# Design review: a nanobody against a Pseudomonas phage tail assembly chaperone-like protein

The target is a Pseudomonas protein containing a phage tail assembly chaperone-like domain, and the sequence used may cover just one domain.

Target sequence: MSYVQRDENGRIFGLYANRQEGFAEEWLDADDPELIAFGGEQLAVTERAWRDTALAAVVWLRDRHRDQQDLGGSTTLTAEQFQELLLYMQALRDWPQSEQFPEAEHRPVAPPWIAEQHP

Starting nanobody: QVQLVESGGGSVQAGGSLRLSCAASGYTYSINIMAWFRQAPGKGDERVAVINILLGRTNYADSVKGRFTISQDNAKNTVYLQMNSLKPEDTALYYCASYEFRGGLFEITNWGQGTQVTVSS

The predicted pose of the binder on its target:
Amino acid sequence: MSYVQRDENGRIFGLYANRQEGFAEEWLDADDPELIAFGGEQLAVTERAWRDTALAAVVWLRDRHRDQQDLGGSTTLTAEQFQELLLYMQALRDWPQSEQFPEAEHRPVAPPWIAEQHP
Amino acid sequence: QVQLVESGGGSVQAGGSLRLSCAASGYTYSINIMAWFRQAPGKGDERVAVINILLGRTNYADSVKGRFTISQDNAKNTVYLQMNSLKPEDTALYYCASYEFRGGLFEITNWGQGTQVTVSS
């Protein structure tokens, strides 16, 4: 149940609870097939954007670990932590192919120790 | 928390051009729509341009259609408003807003402070 805004090609791109005079005055029922399709598309693109940001946020940990190995000194992450990082990054890359996609409550979960890391 | 900062306002003679910027910081992955609003003295707020960031679709108020262009640079989390053929009636405080997709609807979740545009005859 939404007031919809359409682009110049007649495609939905905005959904509002209340009538928006001048730009979103058409009302659609919640069971309208076009509204259902748009809602699914919007969730999918939102989840891809989240995934890209989550993946980008942890790349520095992989880079740091590789640099530390190349320098031959001790590493900040343990070997076990590094394996957990790589599995998380792969789960992020695979998120759009998951059967639970795009349900946000089923997003890949970061290892808890990641939040304690500082660049 | 998303923070929005506008820049690029100023004074210009009628017929001139300005480009406004709205830079977003914080949890920007949650932003679905960015919009430019303006408030002229003694008038209510008007949404002049909008972009669905993730779909790349745009829309304009009739009052600015053909003269204003909204665009994005996702690498900088920044949205621009190119304003051409400016008229004295375009004089206003211009500010941006971000929307998130919540409960199947787009809702405004953040506002910028605004940047003044003054167009003289």

The site combines strands and loops near the target's N-terminus, including Phe13 to Tyr16, with a helical stretch from Phe38 to Thr53. Numbering is sequential along each chain, not by an antibody scheme.

None of these binders has been made or assayed, so all structures and binding effects are predictions. The starting nanobody, which has no reliably modelled binding mode, is the first reference, meaning the best design so far.

## Round 1: Y99F/F106N

Y99F/F106N, both in CDR3, gives a predicted gain and becomes the reference. A defined complex emerges. Binder Phe99, lacking tyrosine's hydroxyl, rests against target Tyr16 and Gln20. Binder Asn106 forms main-chain hydrogen bonds with target Leu15 and Ala17, bonds to the Leu15 backbone through its side chain, and touches Tyr16. This round cannot divide the credit between the substitutions.

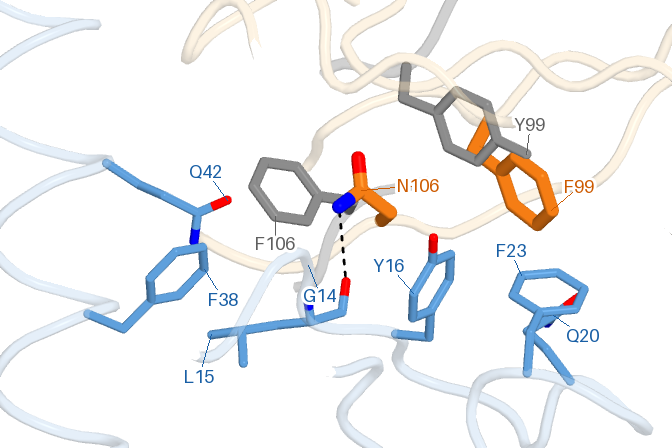
F106N and Y99F near target Leu15, Tyr16 and Gln20, with old side chains gray, new ones orange and target residues blue. Throughout, dashed lines are the polar contacts of just the one model drawn; only those that persist from model to model count as bonds in the text.

## Round 2: V50E/N106F

With V50E/N106F, predicted affinity increases, and both substitutions carry forward. In CDR2, Glu50 keeps valine's contact with target Phe13 and adds a hydrogen bond to target Gln5, which valine's side chain cannot make. The restored Phe106 retains backbone pairing with target Leu15, gives up Tyr16 and Ala17, and lies against Gly14, Leu15, Phe38 and Gln42, bridging strand and helix. Binder Tyr29 and Asn32 also engage the helix, while binder Phe37 leaves target Phe23.

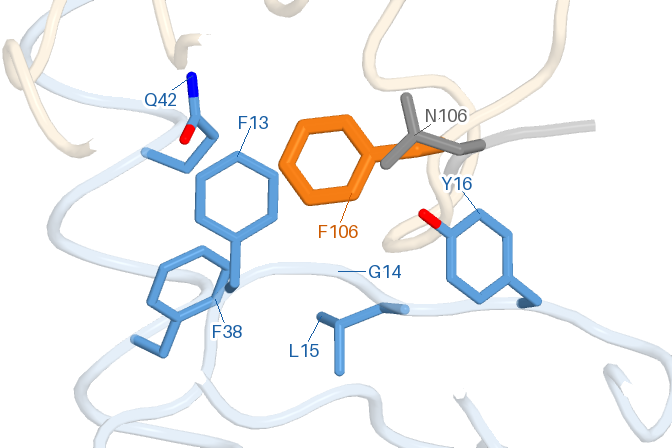
N106F among target Gly14, Leu15, Phe38 and Gln42.

## Round 3: N59R

N59R scores below the reference and is dropped. Like asparagine, arginine at this CDR2 position touches target Phe13, and it also reaches Gln5. Further contacts appear at binder Leu55 and Arg57, so the contacts do not explain the loss.

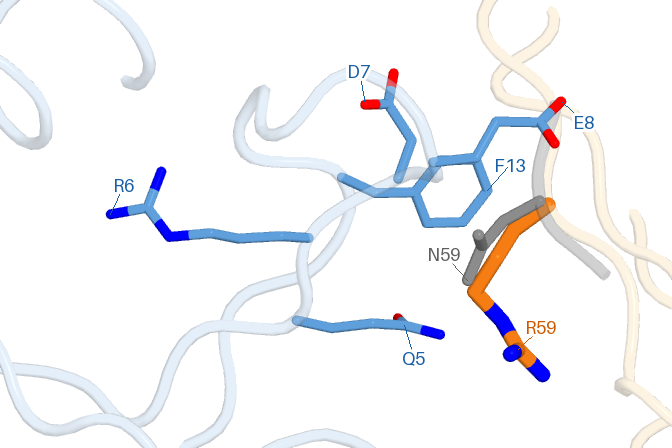
N59R beside target Gln5, Asp7 and Phe13.

## Round 4: N32I

The N32I variant is expected to be a stronger binder and becomes the reference. This CDR1 position trades hydrogen bonds with target Gln42 and Thr46 for packing against Gln42. Binder Arg57 switches its salt bridge from target Glu41 to Asp7 and bonds to the Ile12 backbone, while binder Phe106 gains target Tyr16. Asparagine's bonds may barely repay the cost of shedding water, or the benefit may lie in these rearrangements.

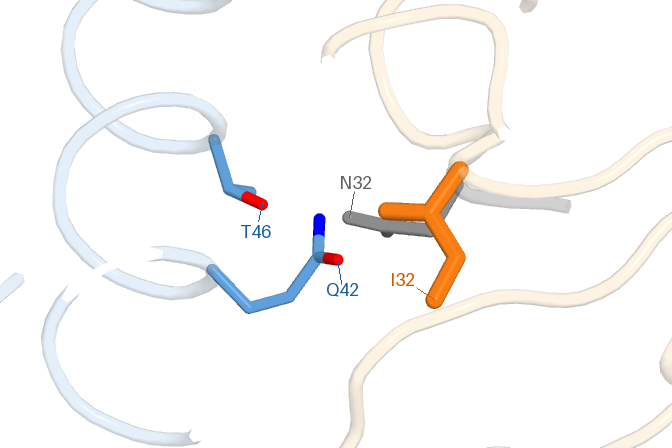
N32I next to target Gln42 and Thr46.

## Round 5: N52R

N52R brings a large predicted loss. In the reference, Asn52 of CDR2 hydrogen-bonds to target Gln42; with arginine, the nanobody cannot be placed reliably. A long, charged side chain probably does not fit where the short amide sits.

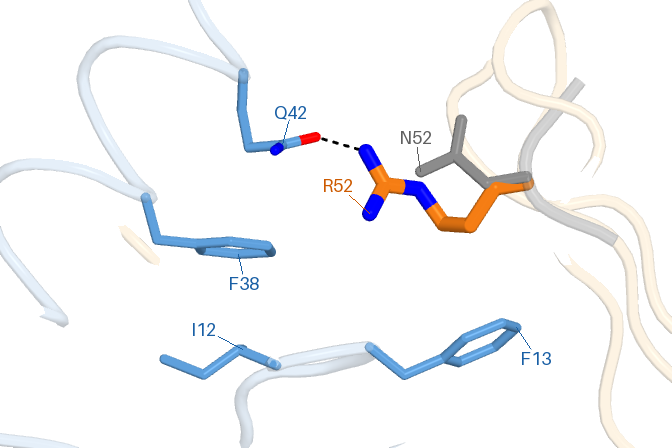
N52R with target Phe13, Phe38 and Gln42.

## Round 6: E50V/R57Y

E50V/R57Y is a far poorer predicted binder, so the reference stands. No dependable complex emerges. Valine cannot keep Glu50's hydrogen bond to target Gln5, and tyrosine cannot reproduce Arg57's salt bridge to target Asp7. Either CDR2 change could be responsible.

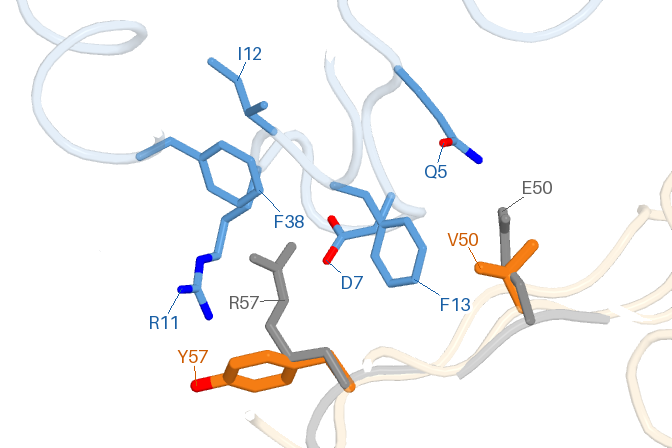
R57Y and E50V laid onto the reference pose, near target Gln5, Asp7 and Phe13.

## Round 7: I33L/E50V

Predicted affinity decreases sharply with I33L/E50V, and neither is kept. Ile33 in CDR1 touches target Phe13, whereas the differently branched leucine finds no consistent partner. Binder Val50 still meets Phe13 but loses the bond to target Gln5. Binder Asn59 picks up Gln5 instead, apparently without compensating, and binder Phe99 loses target Tyr16.

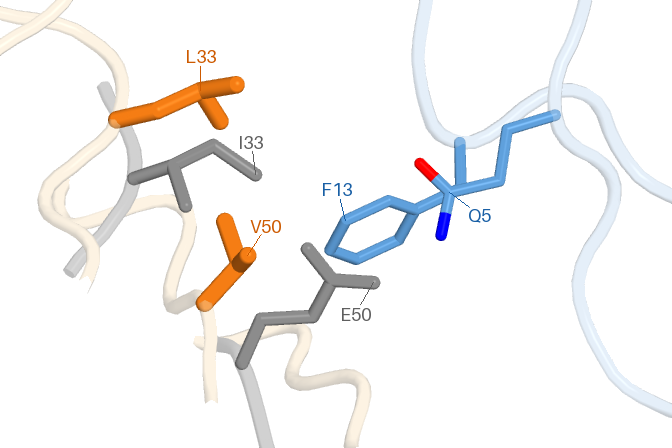
E50V and I33L beside target Gln5 and Phe13.

## Round 8: Y29Q/L105Q

Y29Q/L105Q scores far below the reference, and its placement is uncertain. In the reference, Tyr29 of CDR1 leans on target Trp50 and Thr53, while Leu105 of CDR3 covers target Leu15, Tyr16 and Ala17. Polar glutamine plausibly suits these largely nonpolar patches less well, though neither substitution is tested alone.

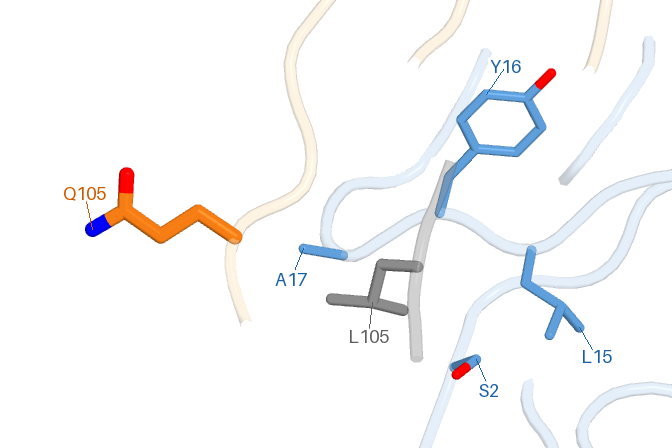
L105Q superimposed on the reference pose, by target Leu15, Tyr16 and Ala17.

## Round 9: L54G/F106N

L54G/F106N is expected to be a much weaker binder and is set aside. Leu54 in CDR2 covers target Val45, Thr46 and Ala49, but glycine only grazes Val45. Binder Asn106 keeps the backbone bond to target Leu15 and contact with Tyr16, but loses the ring's remaining packing. Binder Arg57 also loses its salt bridge. Reduced nonpolar burial is a likely cause, although Asn106 belongs to the improved design of round 1 and cannot be blamed alone.

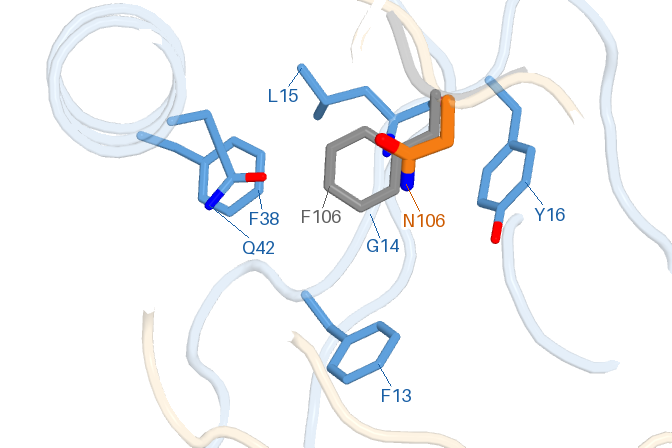
F106N against target Phe13, Leu15, Tyr16 and Phe38.

## Round 10: E50V/F106H

E50V/F106H produces a large predicted loss, with no trustworthy binding mode. Histidine is aromatic but smaller and more polar than phenylalanine, and may fill the space between target Phe13, Leu15 and Phe38 less well. The simultaneous removal of binder Glu50 clouds that reading.

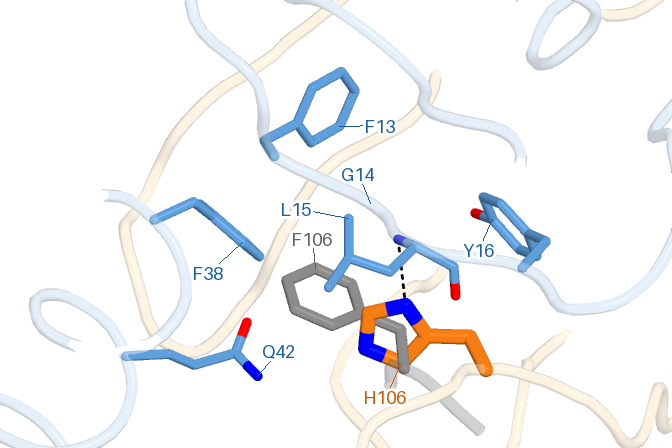
F106H amid target Phe13, Leu15, Phe38 and Gln42.

## Round 11: I32N/E50V

The double reversion I32N/E50V scores far below the reference. Binder Asn32 regains its hydrogen bonds to target Gln42 and Thr46, but binder Val50 lacks the Gln5 bond, and binder Arg57 and Asn59 both lose target Asp7. The drop exceeds the gain from N32I in round 4, suggesting that Glu50 matters in its own right. This variant differs from the start only by Y99F, which therefore seems sufficient for a defined complex.

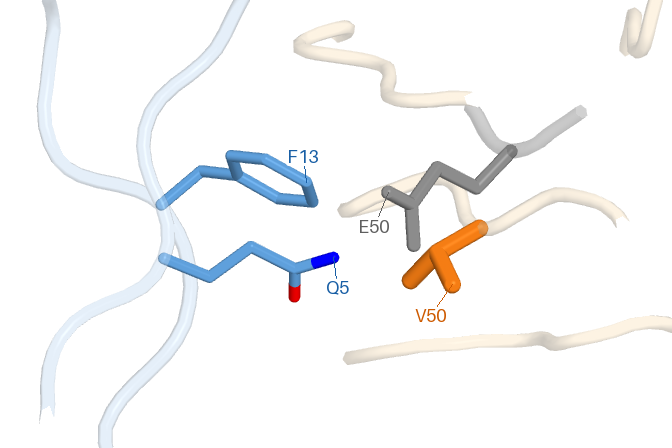
E50V facing target Gln5 and Phe13.

## Round 12: F101L

F101L alone makes a much poorer predicted binder, so phenylalanine stays. In CDR3, Phe101 spans Gly39, Gln42 and Leu43 on the target helix. Leucine reaches only Gln42, and binder Phe106 loses its packing against target Leu15. Being hydrophobic seems insufficient here: the broad, flat ring probably suits the surface left open by Gly39.

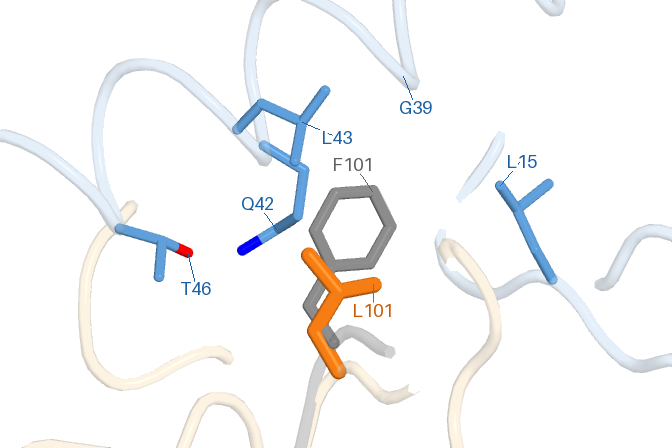
F101L alongside target Gly39, Gln42 and Leu43.

## Round 13: R57Y/F106L

With R57Y/F106L, predicted affinity decreases steeply, and no clear binding mode remains. Binder Arg57 lies close to the like-charged target Arg11, but removing that repulsion also sacrifices the Asp7 salt bridge. Leucine at binder position 106 may be too small to span strand and helix. Their separate costs are unknown.

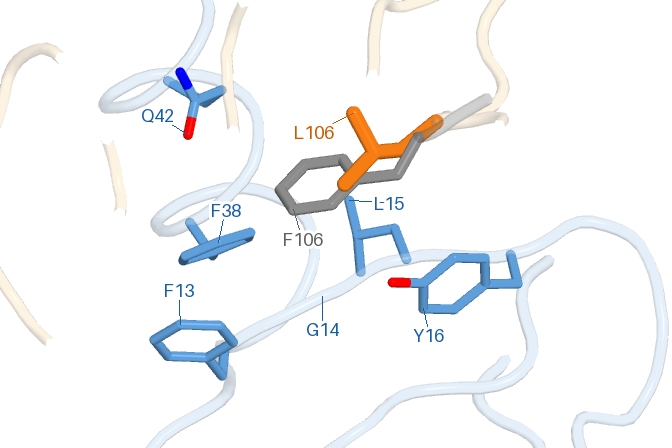
F106L laid onto the reference pose, among target Phe13, Leu15 and Phe38.

## Round 14: F99M/L105F

F99M/L105F, both in CDR3, is expected to be a weaker binder and is not adopted. Met99 only brushes target Tyr16, where Phe99 packs against it. Phe105 retains leucine's contacts and adds target Ser2, while binder Leu54 loses target Thr46. The lost aromatic packing may outweigh anything the larger residue at 105 adds.

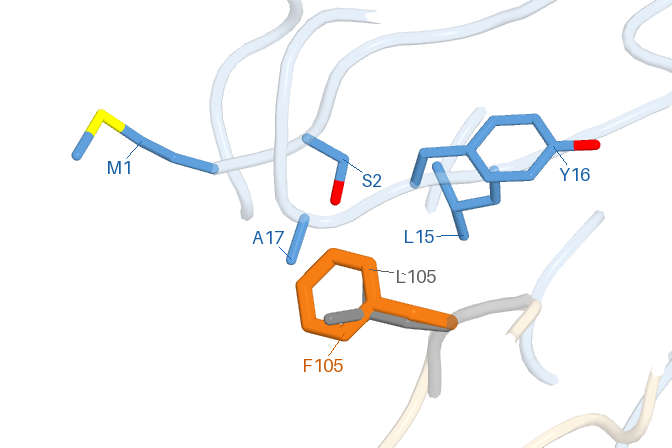
L105F near target Ser2, Leu15, Tyr16 and Ala17.

## Round 15: E50V/F106L

A large predicted loss follows from E50V/F106L. The variant has no reliable placement, so its contacts cannot be read. It lacks both the carboxylate that bonds to target Gln5 and the ring that reaches from target Phe13 to Phe38, and either absence could matter.

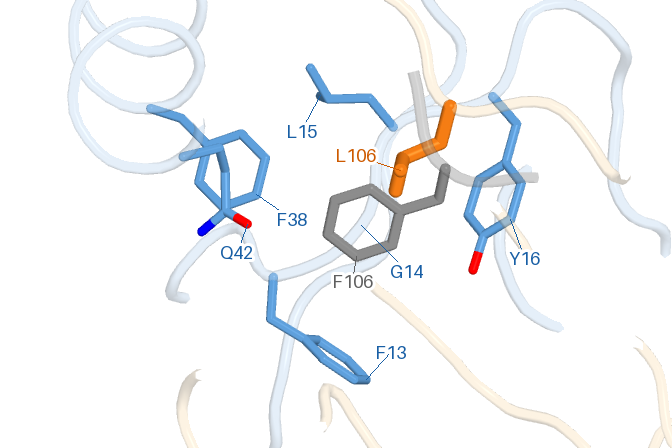
F106L with target Phe13, Leu15, Phe38 and Gln42.

## Round 16: Y29G/R57Y

Y29G/R57Y scores far below the reference, with no convincing complex. Glycine leaves no side chain to meet target Trp50 and Thr53 and may loosen CDR1, while tyrosine at binder position 57 offers no charge to target Asp7. The two effects cannot be separated.

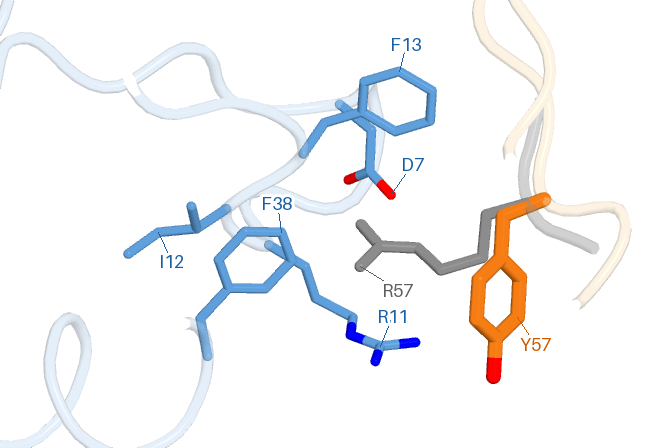
R57Y overlaid on the reference pose, beside target Asp7, Arg11, Ile12 and Phe13.

## The best design and what the target favors

The round 4 design, carrying N32I/V50E/Y99F, is the best overall. It is a far better predicted binder than the start, although confidence in its modelled interface is only moderate.

Final nanobody: QVQLVESGGGSVQAGGSLRLSCAASGYTYSIIIMAWFRQAPGKGDERVAEINILLGRTNYADSVKGRFTISQDNAKNTVYLQMNSLKPEDTALYYCASFEFRGGLFEITNWGQGTQVTVSS

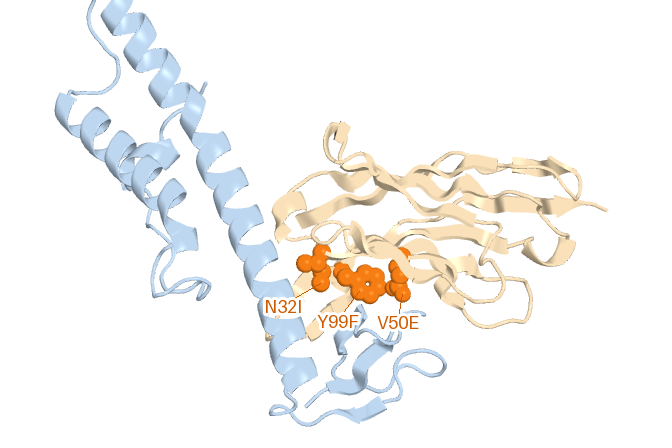
The final complex, with the target pale blue, the binder pale orange and the N32I/V50E/Y99F side chains as orange spheres.

The predictions favor a hydrophobic surface joining the target's strand to its helix. Binder Phe106 spans both and pairs with the backbone of target Leu15. Binder Ile33, Phe99 and Leu105 cover the strand around target Phe13 and Tyr16. Along the helix, the favored binder residues are aromatic at 29 and 101 and aliphatic at 32, 54 and 55.

Around that core, the predictions favor matched polar partners: binder Glu50 for target Gln5, a compact Asn52 for Gln42, and a positive Arg57 for Asp7. In the binder framework, Arg47 hydrogen-bonds to target Gln5 and Tyr16, and Lys65 forms a salt bridge with target Glu8, though neither position is varied.

Single substitutions argue against arginine at binder positions 52 and 59, leucine at 101 and asparagine at 32. Replacing Tyr29, Glu50, Arg57 or Phe106 in the final design always accompanies a large predicted loss, so these are best retained, although that evidence comes entirely from paired substitutions.